Minibinder design against Methylobacter CheW

The target was the chemotaxis protein CheW from Methylobacter.

Target sequence: MNAQPAEAEAGVPAFIETADPDDALQGMQRYGFRIGPLGFLFPAHCPGEIVTDPEIYPIPHTRNWMLGVITLRGNLIPVFDLHGLLLEAPADPGRPTVLVLDQGRQALGFVLKDSPQWLTGLVEAPEASVPVPDLIAGQISTVYQQQETAWLAFEKTEFFTFLAESAKSC

Starting design: MKKGLSEAEQRKEGFEKLDKLLDKLQKKPSKKLIKEIDKVIKEYEDVMSPEDVTEYLIKKFSGLN

Modelled complex:
């Protein structure tokens, strides 16, 4: 996990660490990120990296929620705007901040409006009160709650499948 | 429209050309390659919709194929 640092905003590490044994002793802990009112957890054991204002190469003739690709350490990584896909509220393209989940050819990027958060005290909370959009409900593996806030877990491979299916239907 | 090819054959030809350009883009991204990609997509736009191109890219980059 502790590879090269990337450009990062203040208060968010450039290279987000995966599960740490010491953190496991303090209960369920995970980084989360927000897409508007929706909170998502990083997939288990999935590293993350924040890339500030990268050069996104738009691929023509694609859905508007697929912003294009970036390069990171010799890999071409697709970048998606989940605000556009899930909320019909595209992110402002000004100076994008991209969360890159995973590494190498398995990596994917999401445009964020807010920095990821380190969460502690996560407890499984099926049927939490936060409505999950029907479009993505089948992709949520587990719902957690930290205090009053729901956090949605997903599996990265299934999420790629969901994105590919959404290209055809959305 | 490509003469003498079915829509399915035209779509396959278009994606084969796109795939080669994506491989080049992965090795060295450039605006020139994006322009070449745009030309291929415009040539095959009757058989390569935004839905098709988006799905293809996601599968290519995720390894879902």

All structures here were computed rather than measured, as was every verdict on whether a mutation helped, hurt or preserved binding.

Trial 1. Ile41→Gly removed a side chain in the binder's second helix that had packed against Pro60 and His61 in a target loop. The mutation was a predicted gain for binding, and this design became the current lead. Gly41 only grazed His61, but the binder's Asp38 gained hydrogen bonds to that histidine, including a backbone contact. Removing the bulk probably let the helix settle against the loop, outweighing a lost salt bridge between binder Glu55 and target Lys168.

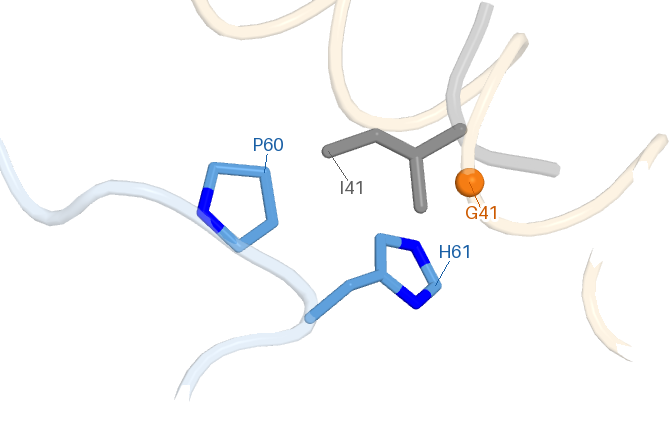
Ile41→Gly beside target Pro60 and His61, with the old side chain in gray, the new residue in orange and the target's residues in blue. Throughout, dashed lines are the polar contacts of just the one model drawn; the text goes by what most predictions agree on, which may be fewer bonds.

Trial 2. Ser62→Leu changed a residue in the binder's C-terminal loop that rested on target Phe160. The thing to know about this mutation is that it left the predicted interaction with the target alone, so the current lead stood. Leucine kept Phe160 and also reached target Pro78 and Leu108. This hydrophobic patch evidently had room for a larger group, though filling it brought no clear benefit.

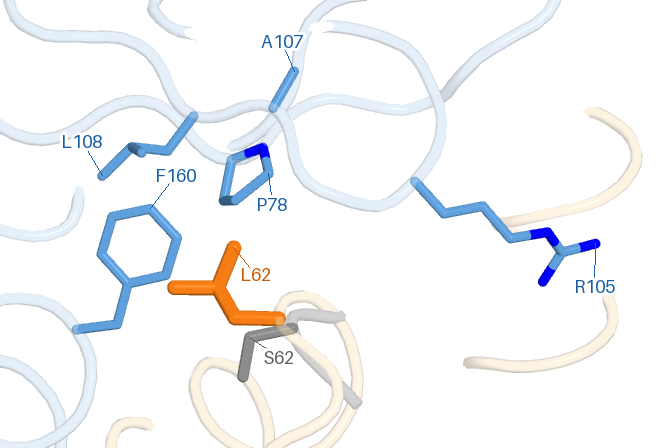
Ser62→Leu with target Pro78, Leu108 and Phe160.

Trial 3. Ser30→Ile altered the loop between the binder's first two helices, where serine had only brushed target Tyr57. Predicted binding was diminished, and the mutation was dropped. Isoleucine packed against target Tyr57, Val69 and Leu76, but binder Pro29 lost Tyr57 and binder Ile37 lost target Pro60. The branched side chain may have made its own contacts by displacing its neighbours.

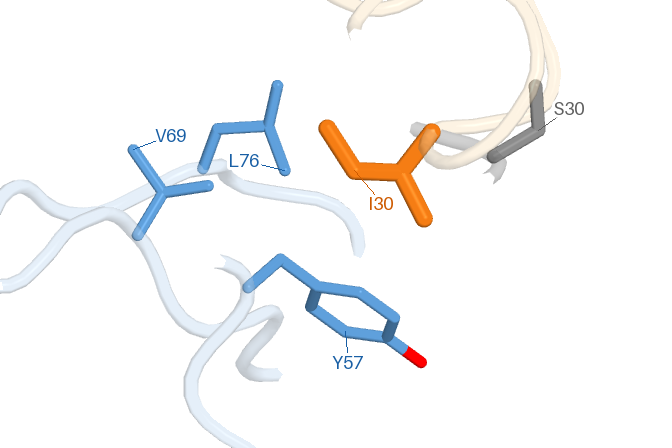
Ser30→Ile with target Tyr57, Val69 and Leu76.

Trial 4. Lys31→Gly removed a side chain in the binder's second helix that had made only glancing contact with the target's Glu55 and Tyr57. The mutation was binding-neutral in the prediction and was not kept. Glycine had no steady contact with the target, which suggested that the lysine had contributed little despite the nearby opposite charge.

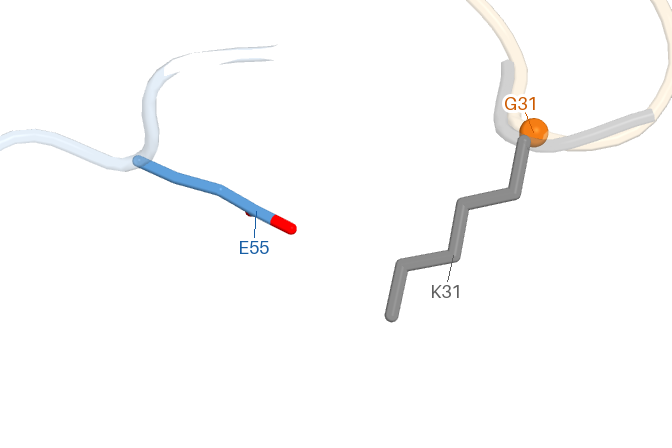
Lys31→Gly near the target's Glu55.

Trial 5. Gln26→Leu and Asp52→Glu were made together. In the current lead, Gln26 in the first helix just grazed target Leu76, and Asp52 in the third formed a salt bridge with target Lys168. The pair left the modelled interaction about as strong as before, and neither was kept. Leu26 packed on Leu76 while binder Leu25 moved from there to target Ile59. Glu52 made no steady contact, but binder Glu55 took up the bridge to Lys168. At both sites, one residue appeared to stand in for another.

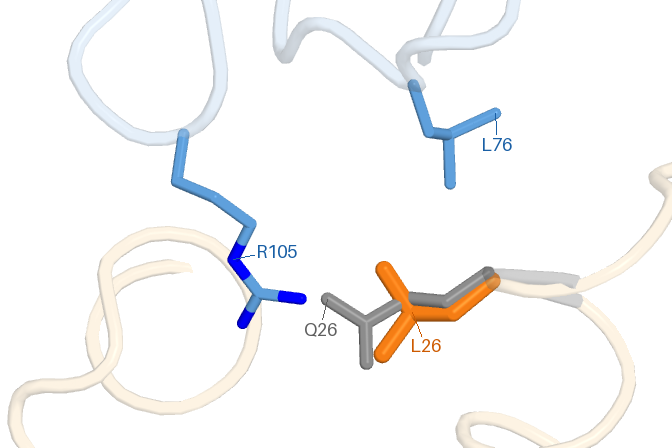
Gln26→Leu with target Leu76 and Arg105.

Trial 6. Ile34→Ala was combined with Ser62→Leu. Ile34, in the binder's second helix, had packed against target Tyr57 and Pro60, and Ser62 against target Phe160. The double mutant's predicted binding was diminished, and it was discarded. Ala34 lost Tyr57 and scarcely reached Pro60, while Leu62 touched target Leu108 and Phe160. Since Ser62→Leu alone had been neutral, the likelier cause was the hydrophobic packing lost at position 34.

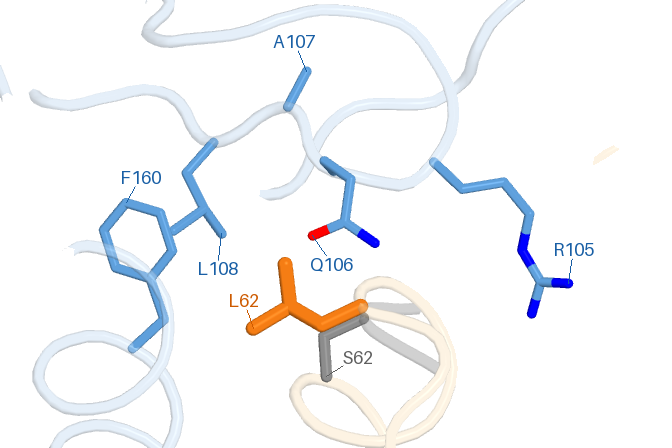
Ser62→Leu with target Ala107, Leu108 and Phe160.

Trial 7. Asp52→Glu and Thr54→Glu both lay in the binder's third helix. Asp52 had paired with target Lys168. Thr54 had hydrogen-bonded to the backbone of target Arg63 and packed against Arg63, Trp65, Met66 and Ala167. The pair was a predicted loss for binding and was dropped. Glu52 again had no steady partner. Glu54 kept the backbone bond and added a salt bridge to Arg63 and a hydrogen bond to Trp65, but binder Glu55 and Ile58 lost their packing on target Ala164 and Leu163, respectively. A long, charged side chain in this partly hydrophobic site may have shifted the helix, although the two mutations were not tested apart.

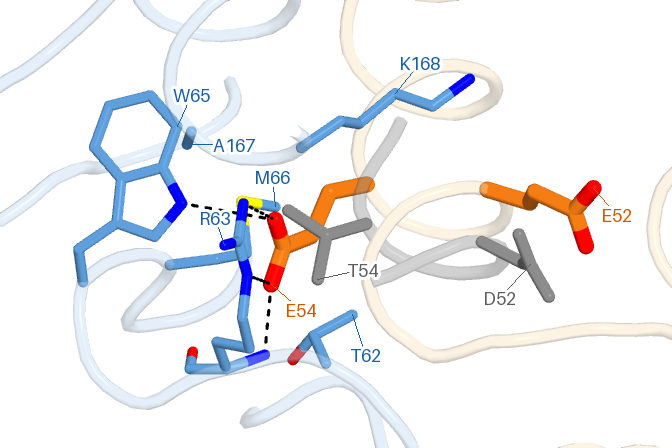
Thr54→Glu and Asp52→Glu with target Arg63, Trp65, Met66, Ala167 and Lys168.

Trial 8. Glu51→Gln removed a charge near the start of the binder's third helix, where glutamate lay against target Arg63, Ala167 and Lys168. The thing to know here is that the predicted interaction was essentially unchanged, so the current lead stayed. Glutamine touched the same residues, and binder Glu55 bridged to Lys168. The charge at position 51 seemed dispensable, even between two basic target residues.

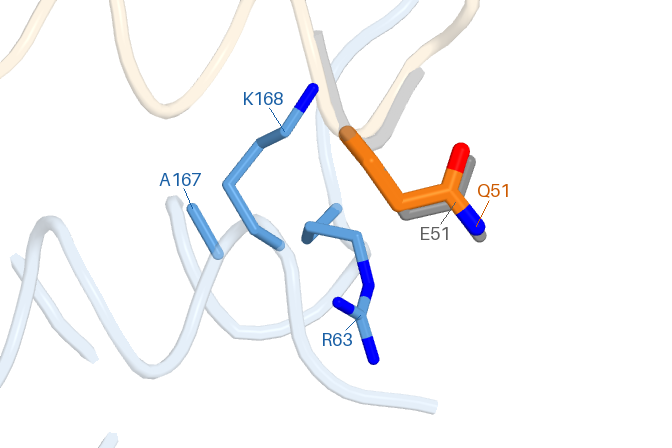
Glu51→Gln with target Arg63, Ala167 and Lys168.

Trial 9. Thr54→Ile replaced the binder threonine that bonded to the backbone of target Arg63 and packed among Arg63, Trp65, Met66 and Ala167. Predicted binding was preserved, and the mutation was not adopted. Isoleucine gave up the hydrogen bond but packed on target Thr62, Arg63, Trp65 and Met66, and binder Glu51 gained a salt bridge to Arg63. The hydroxyl was apparently not essential when another compact, uncharged side chain filled the site.

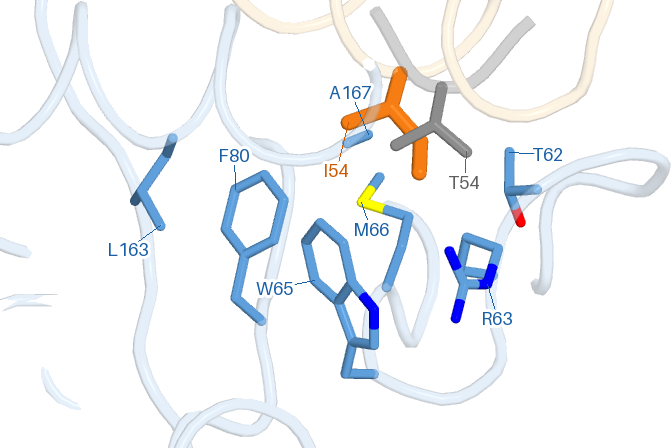
Thr54→Ile with target Thr62, Arg63, Trp65 and Met66.

Trial 10. Ile37→Leu changed the branching of a side chain in the binder's second helix that rested on target Pro60. The swap was computed to be binding-neutral and was not kept. Leucine retained Pro60 and also reached target Ile59, so either aliphatic shape seemed to suit this nonpolar stretch of the loop.

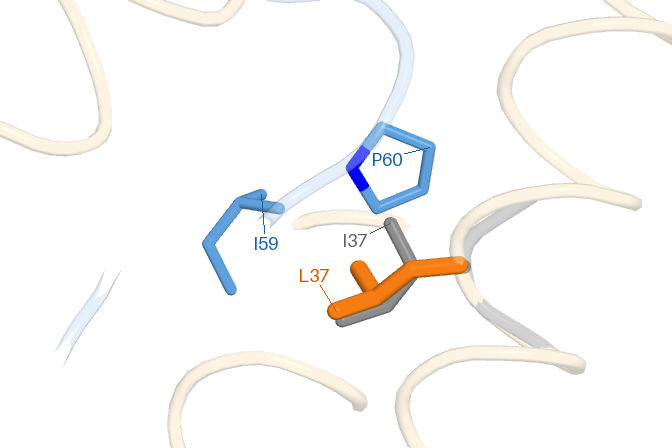
Ile37→Leu with target Ile59 and Pro60.

Trial 11. Tyr56→Phe removed the hydroxyl from a residue in the binder's third helix that had no steady target contact. It left the predicted interaction alone, and the current lead was unchanged. Phenylalanine likewise stayed clear of the target, which probably explained the indifference. The bridge from binder Glu55 to target Lys168 reappeared without any evident benefit.

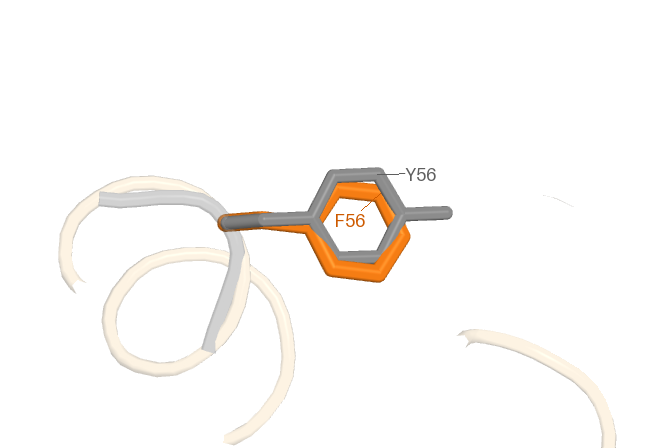
Tyr56→Phe, with no target residue near enough to be drawn.

Trial 12. Gly41→Arg put a long side chain in the binder's second helix where glycine had just skimmed target His61. The mutant's binding was predicted to be diminished, and glycine was retained. Arginine packed on His61, but binder Asp38 lost its hydrogen bonds to that residue. As with the original isoleucine, bulk at position 41 seemed to buy a direct contact at the cost of a more useful polar one.

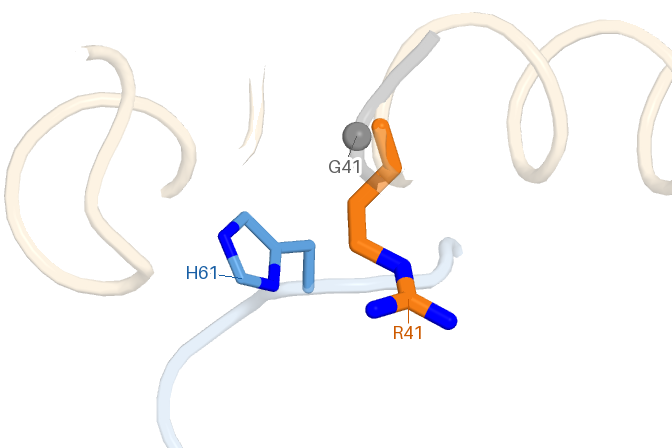
Gly41→Arg beside target His61.

Trial 13. Leu25→Asn and Glu55→Arg were made together. Leu25, in the binder's first helix, had packed on target Leu76, and Glu55, in the third, on target Ala164 and Lys168. The combination was a predicted loss for binding and was set aside. Asn25 had no steady target contact. Arg55 kept the packing but put a positive charge beside Lys168, and binder Asp52 lost its bridge to that lysine. Lost hydrophobic contact and charge repulsion were both plausible causes, and the trial could not separate them.

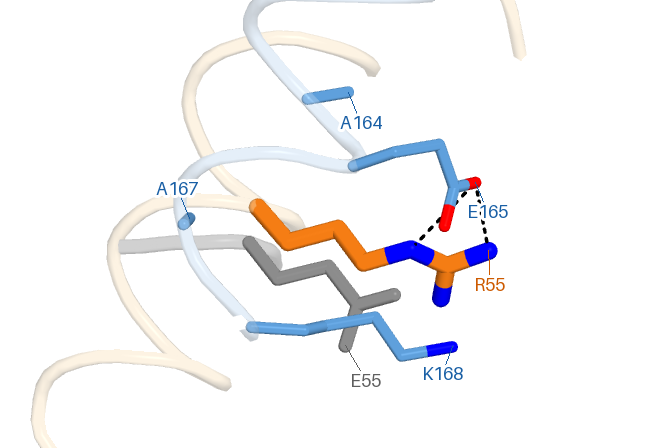
Glu55→Arg with target Ala164, Glu165, Ala167 and Lys168.

Trial 14. Ile58→Val was paired with Leu64→Glu. Ile58, in the binder's third helix, had sat among target Trp65, Phe80, Leu163 and Ala164, while Leu64 in the binder's tail touched target Phe160. The thing to know about this pair is that it made little difference to the predicted interaction, and it was not carried forward. Glu64 had no steady contact, and Val58 exchanged Trp65 for Phe160 while keeping its other partners. The pocket seemed to accept a smaller hydrophobic residue, which may also have covered for the tail.

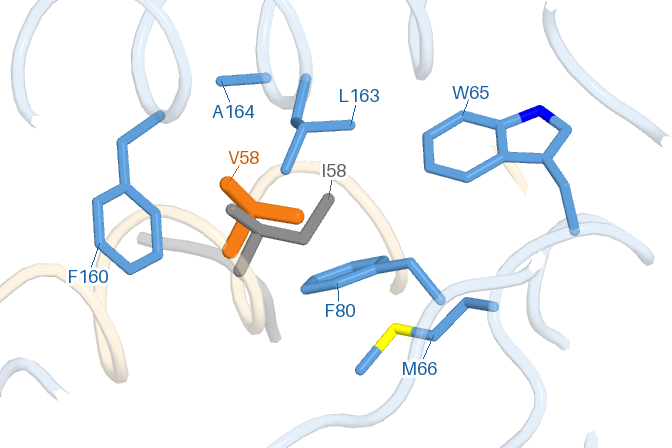
Ile58→Val with target Trp65, Phe80, Phe160, Leu163 and Ala164.

Trial 15. Leu57→Ile and Phe61→Tyr lay one turn apart in the binder's third helix. Leu57 had packed on target Ile59 and Met66, and Phe61 on target Val69, Leu76 and Pro78. Predicted binding was enhanced, and the double mutant became the current lead. Ile57 contacted Met66 and Pro78. Tyr61 kept Leu76 and Pro78 and formed a hydrogen bond with target Ala107, which ran between the two backbones and did not use the new hydroxyl. Binder Gln26 and Ile37 also reached target Asn75 and Ile59, respectively, and binder Glu55 regained its bridge to Lys168. The binder may have seated more snugly overall, but neither mutation could be credited alone.

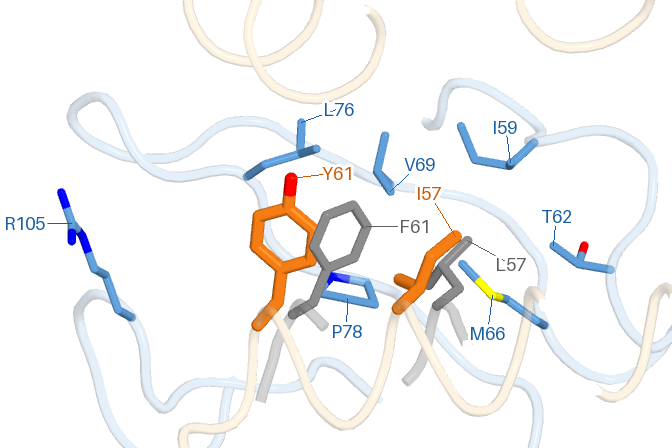
Phe61→Tyr and Leu57→Ile with target Ile59, Met66, Val69, Leu76 and Pro78.

Trial 16. Asp38→Ser and Glu55→Gly removed two acidic side chains from the binder. Asp38 had packed on target Pro60 and hydrogen-bonded to His61, and Glu55 had packed on target Ala164 and Lys168 and formed a salt bridge with the lysine. The pair was a loss for predicted binding and was not kept. Ser38 retained Pro60 but only the backbone bond to His61, while Gly55 scarcely reached target Ala164 and Ala167. Either loss could have been responsible, and glycine may also have loosened the third helix.

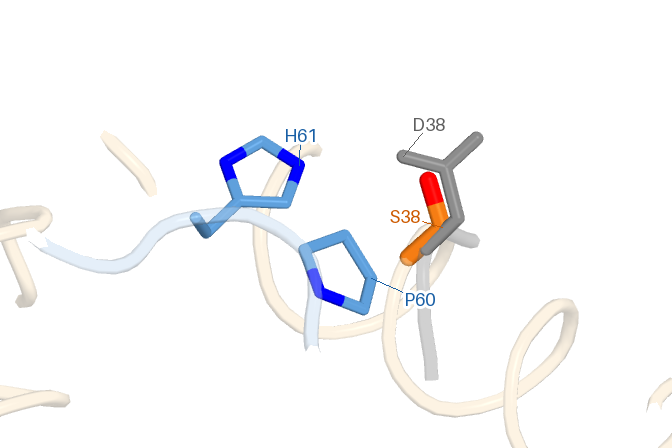
Asp38→Ser with target Pro60 and His61.

Trial 17. Val53→Thr put a hydroxyl in place of a methyl group in the binder's third helix, where valine packed on target Thr62. It left the modelled interaction about where it was, and the current lead stood. Threonine only brushed target His61 and Thr62, while binder Leu22 and Gln26 picked up target Leu76 and Gly74, respectively. The valine's contact was probably minor, or was offset by these gains.

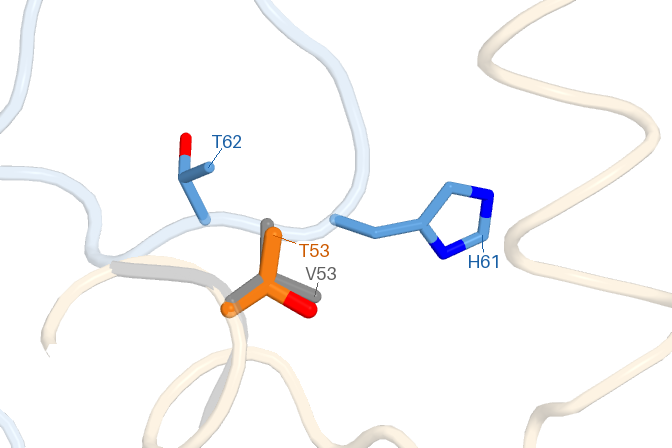
Val53→Thr with target His61 and Thr62.

Trial 18. Ile34→Leu was combined with Glu51→Asp. Binder Ile34 had packed on target Tyr57 and Pro60, and binder Glu51 on target Arg63, Ala167 and Lys168. Predicted binding was preserved, and neither mutation was adopted. Leu34 held Tyr57 and traded Pro60 for Pro58, while Asp51 formed a salt bridge with Arg63 and still touched Ala167 and Lys168. Unlike alanine, leucine seemed large enough to maintain the packing at position 34.

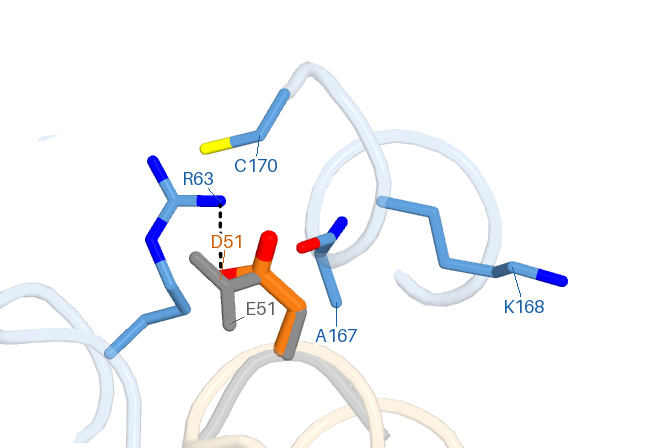
Glu51→Asp with target Arg63, Ala167, Lys168 and Cys170.

The best design overall came from trial 15 and carried Ile41→Gly, Leu57→Ile and Phe61→Tyr. It was predicted to bind better than the starting design, and its interface was modelled with confidence.

Final design: MKKGLSEAEQRKEGFEKLDKLLDKLQKKPSKKLIKEIDKVGKEYEDVMSPEDVTEYIIKKYSGLN

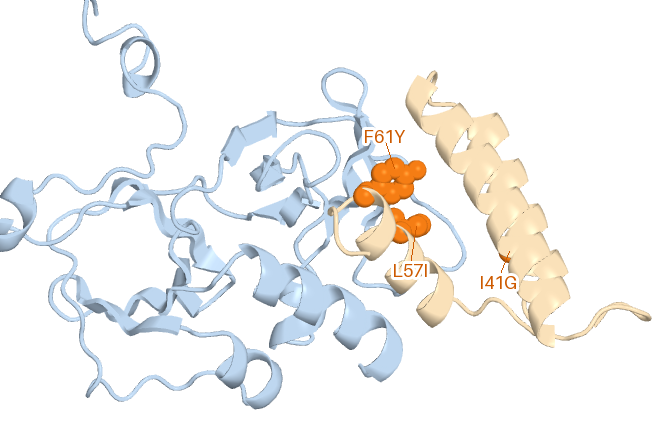
The whole final complex, with the target in pale blue, the binder in pale orange and the side chains that differ from the start as orange spheres.

The predictions favored a hydrophobic face on the binder's third helix, laid against target Trp65, Met66, Leu76, Pro78, Phe80 and Leu163. Ile57 and Tyr61 did best there as a pair, with isoleucine or valine at position 58 and a compact, uncharged threonine or isoleucine at 54. At the target loop from Tyr57 to His61, they favored isoleucine or leucine at binder positions 34 and 37, and glycine at 41, which appeared to leave room for binder Asp38 to hydrogen-bond to His61. They also favored keeping an acidic side chain near target Lys168, supplied by binder Asp52 or Glu55, although no single salt bridge looked essential.

The clearest things to avoid were bulky residues at binder position 41 and isoleucine at 30, which made contacts of their own yet lowered predicted binding. Alanine at 34, asparagine at 25, serine at 38, glutamate at 54 and arginine or glycine at 55 also appeared in designs predicted to be weaker, but only in pairs, so the case against each was less certain. Binder positions 31, 51, 53, 56 and 62 tolerated the substitutions tried, with no predicted gain.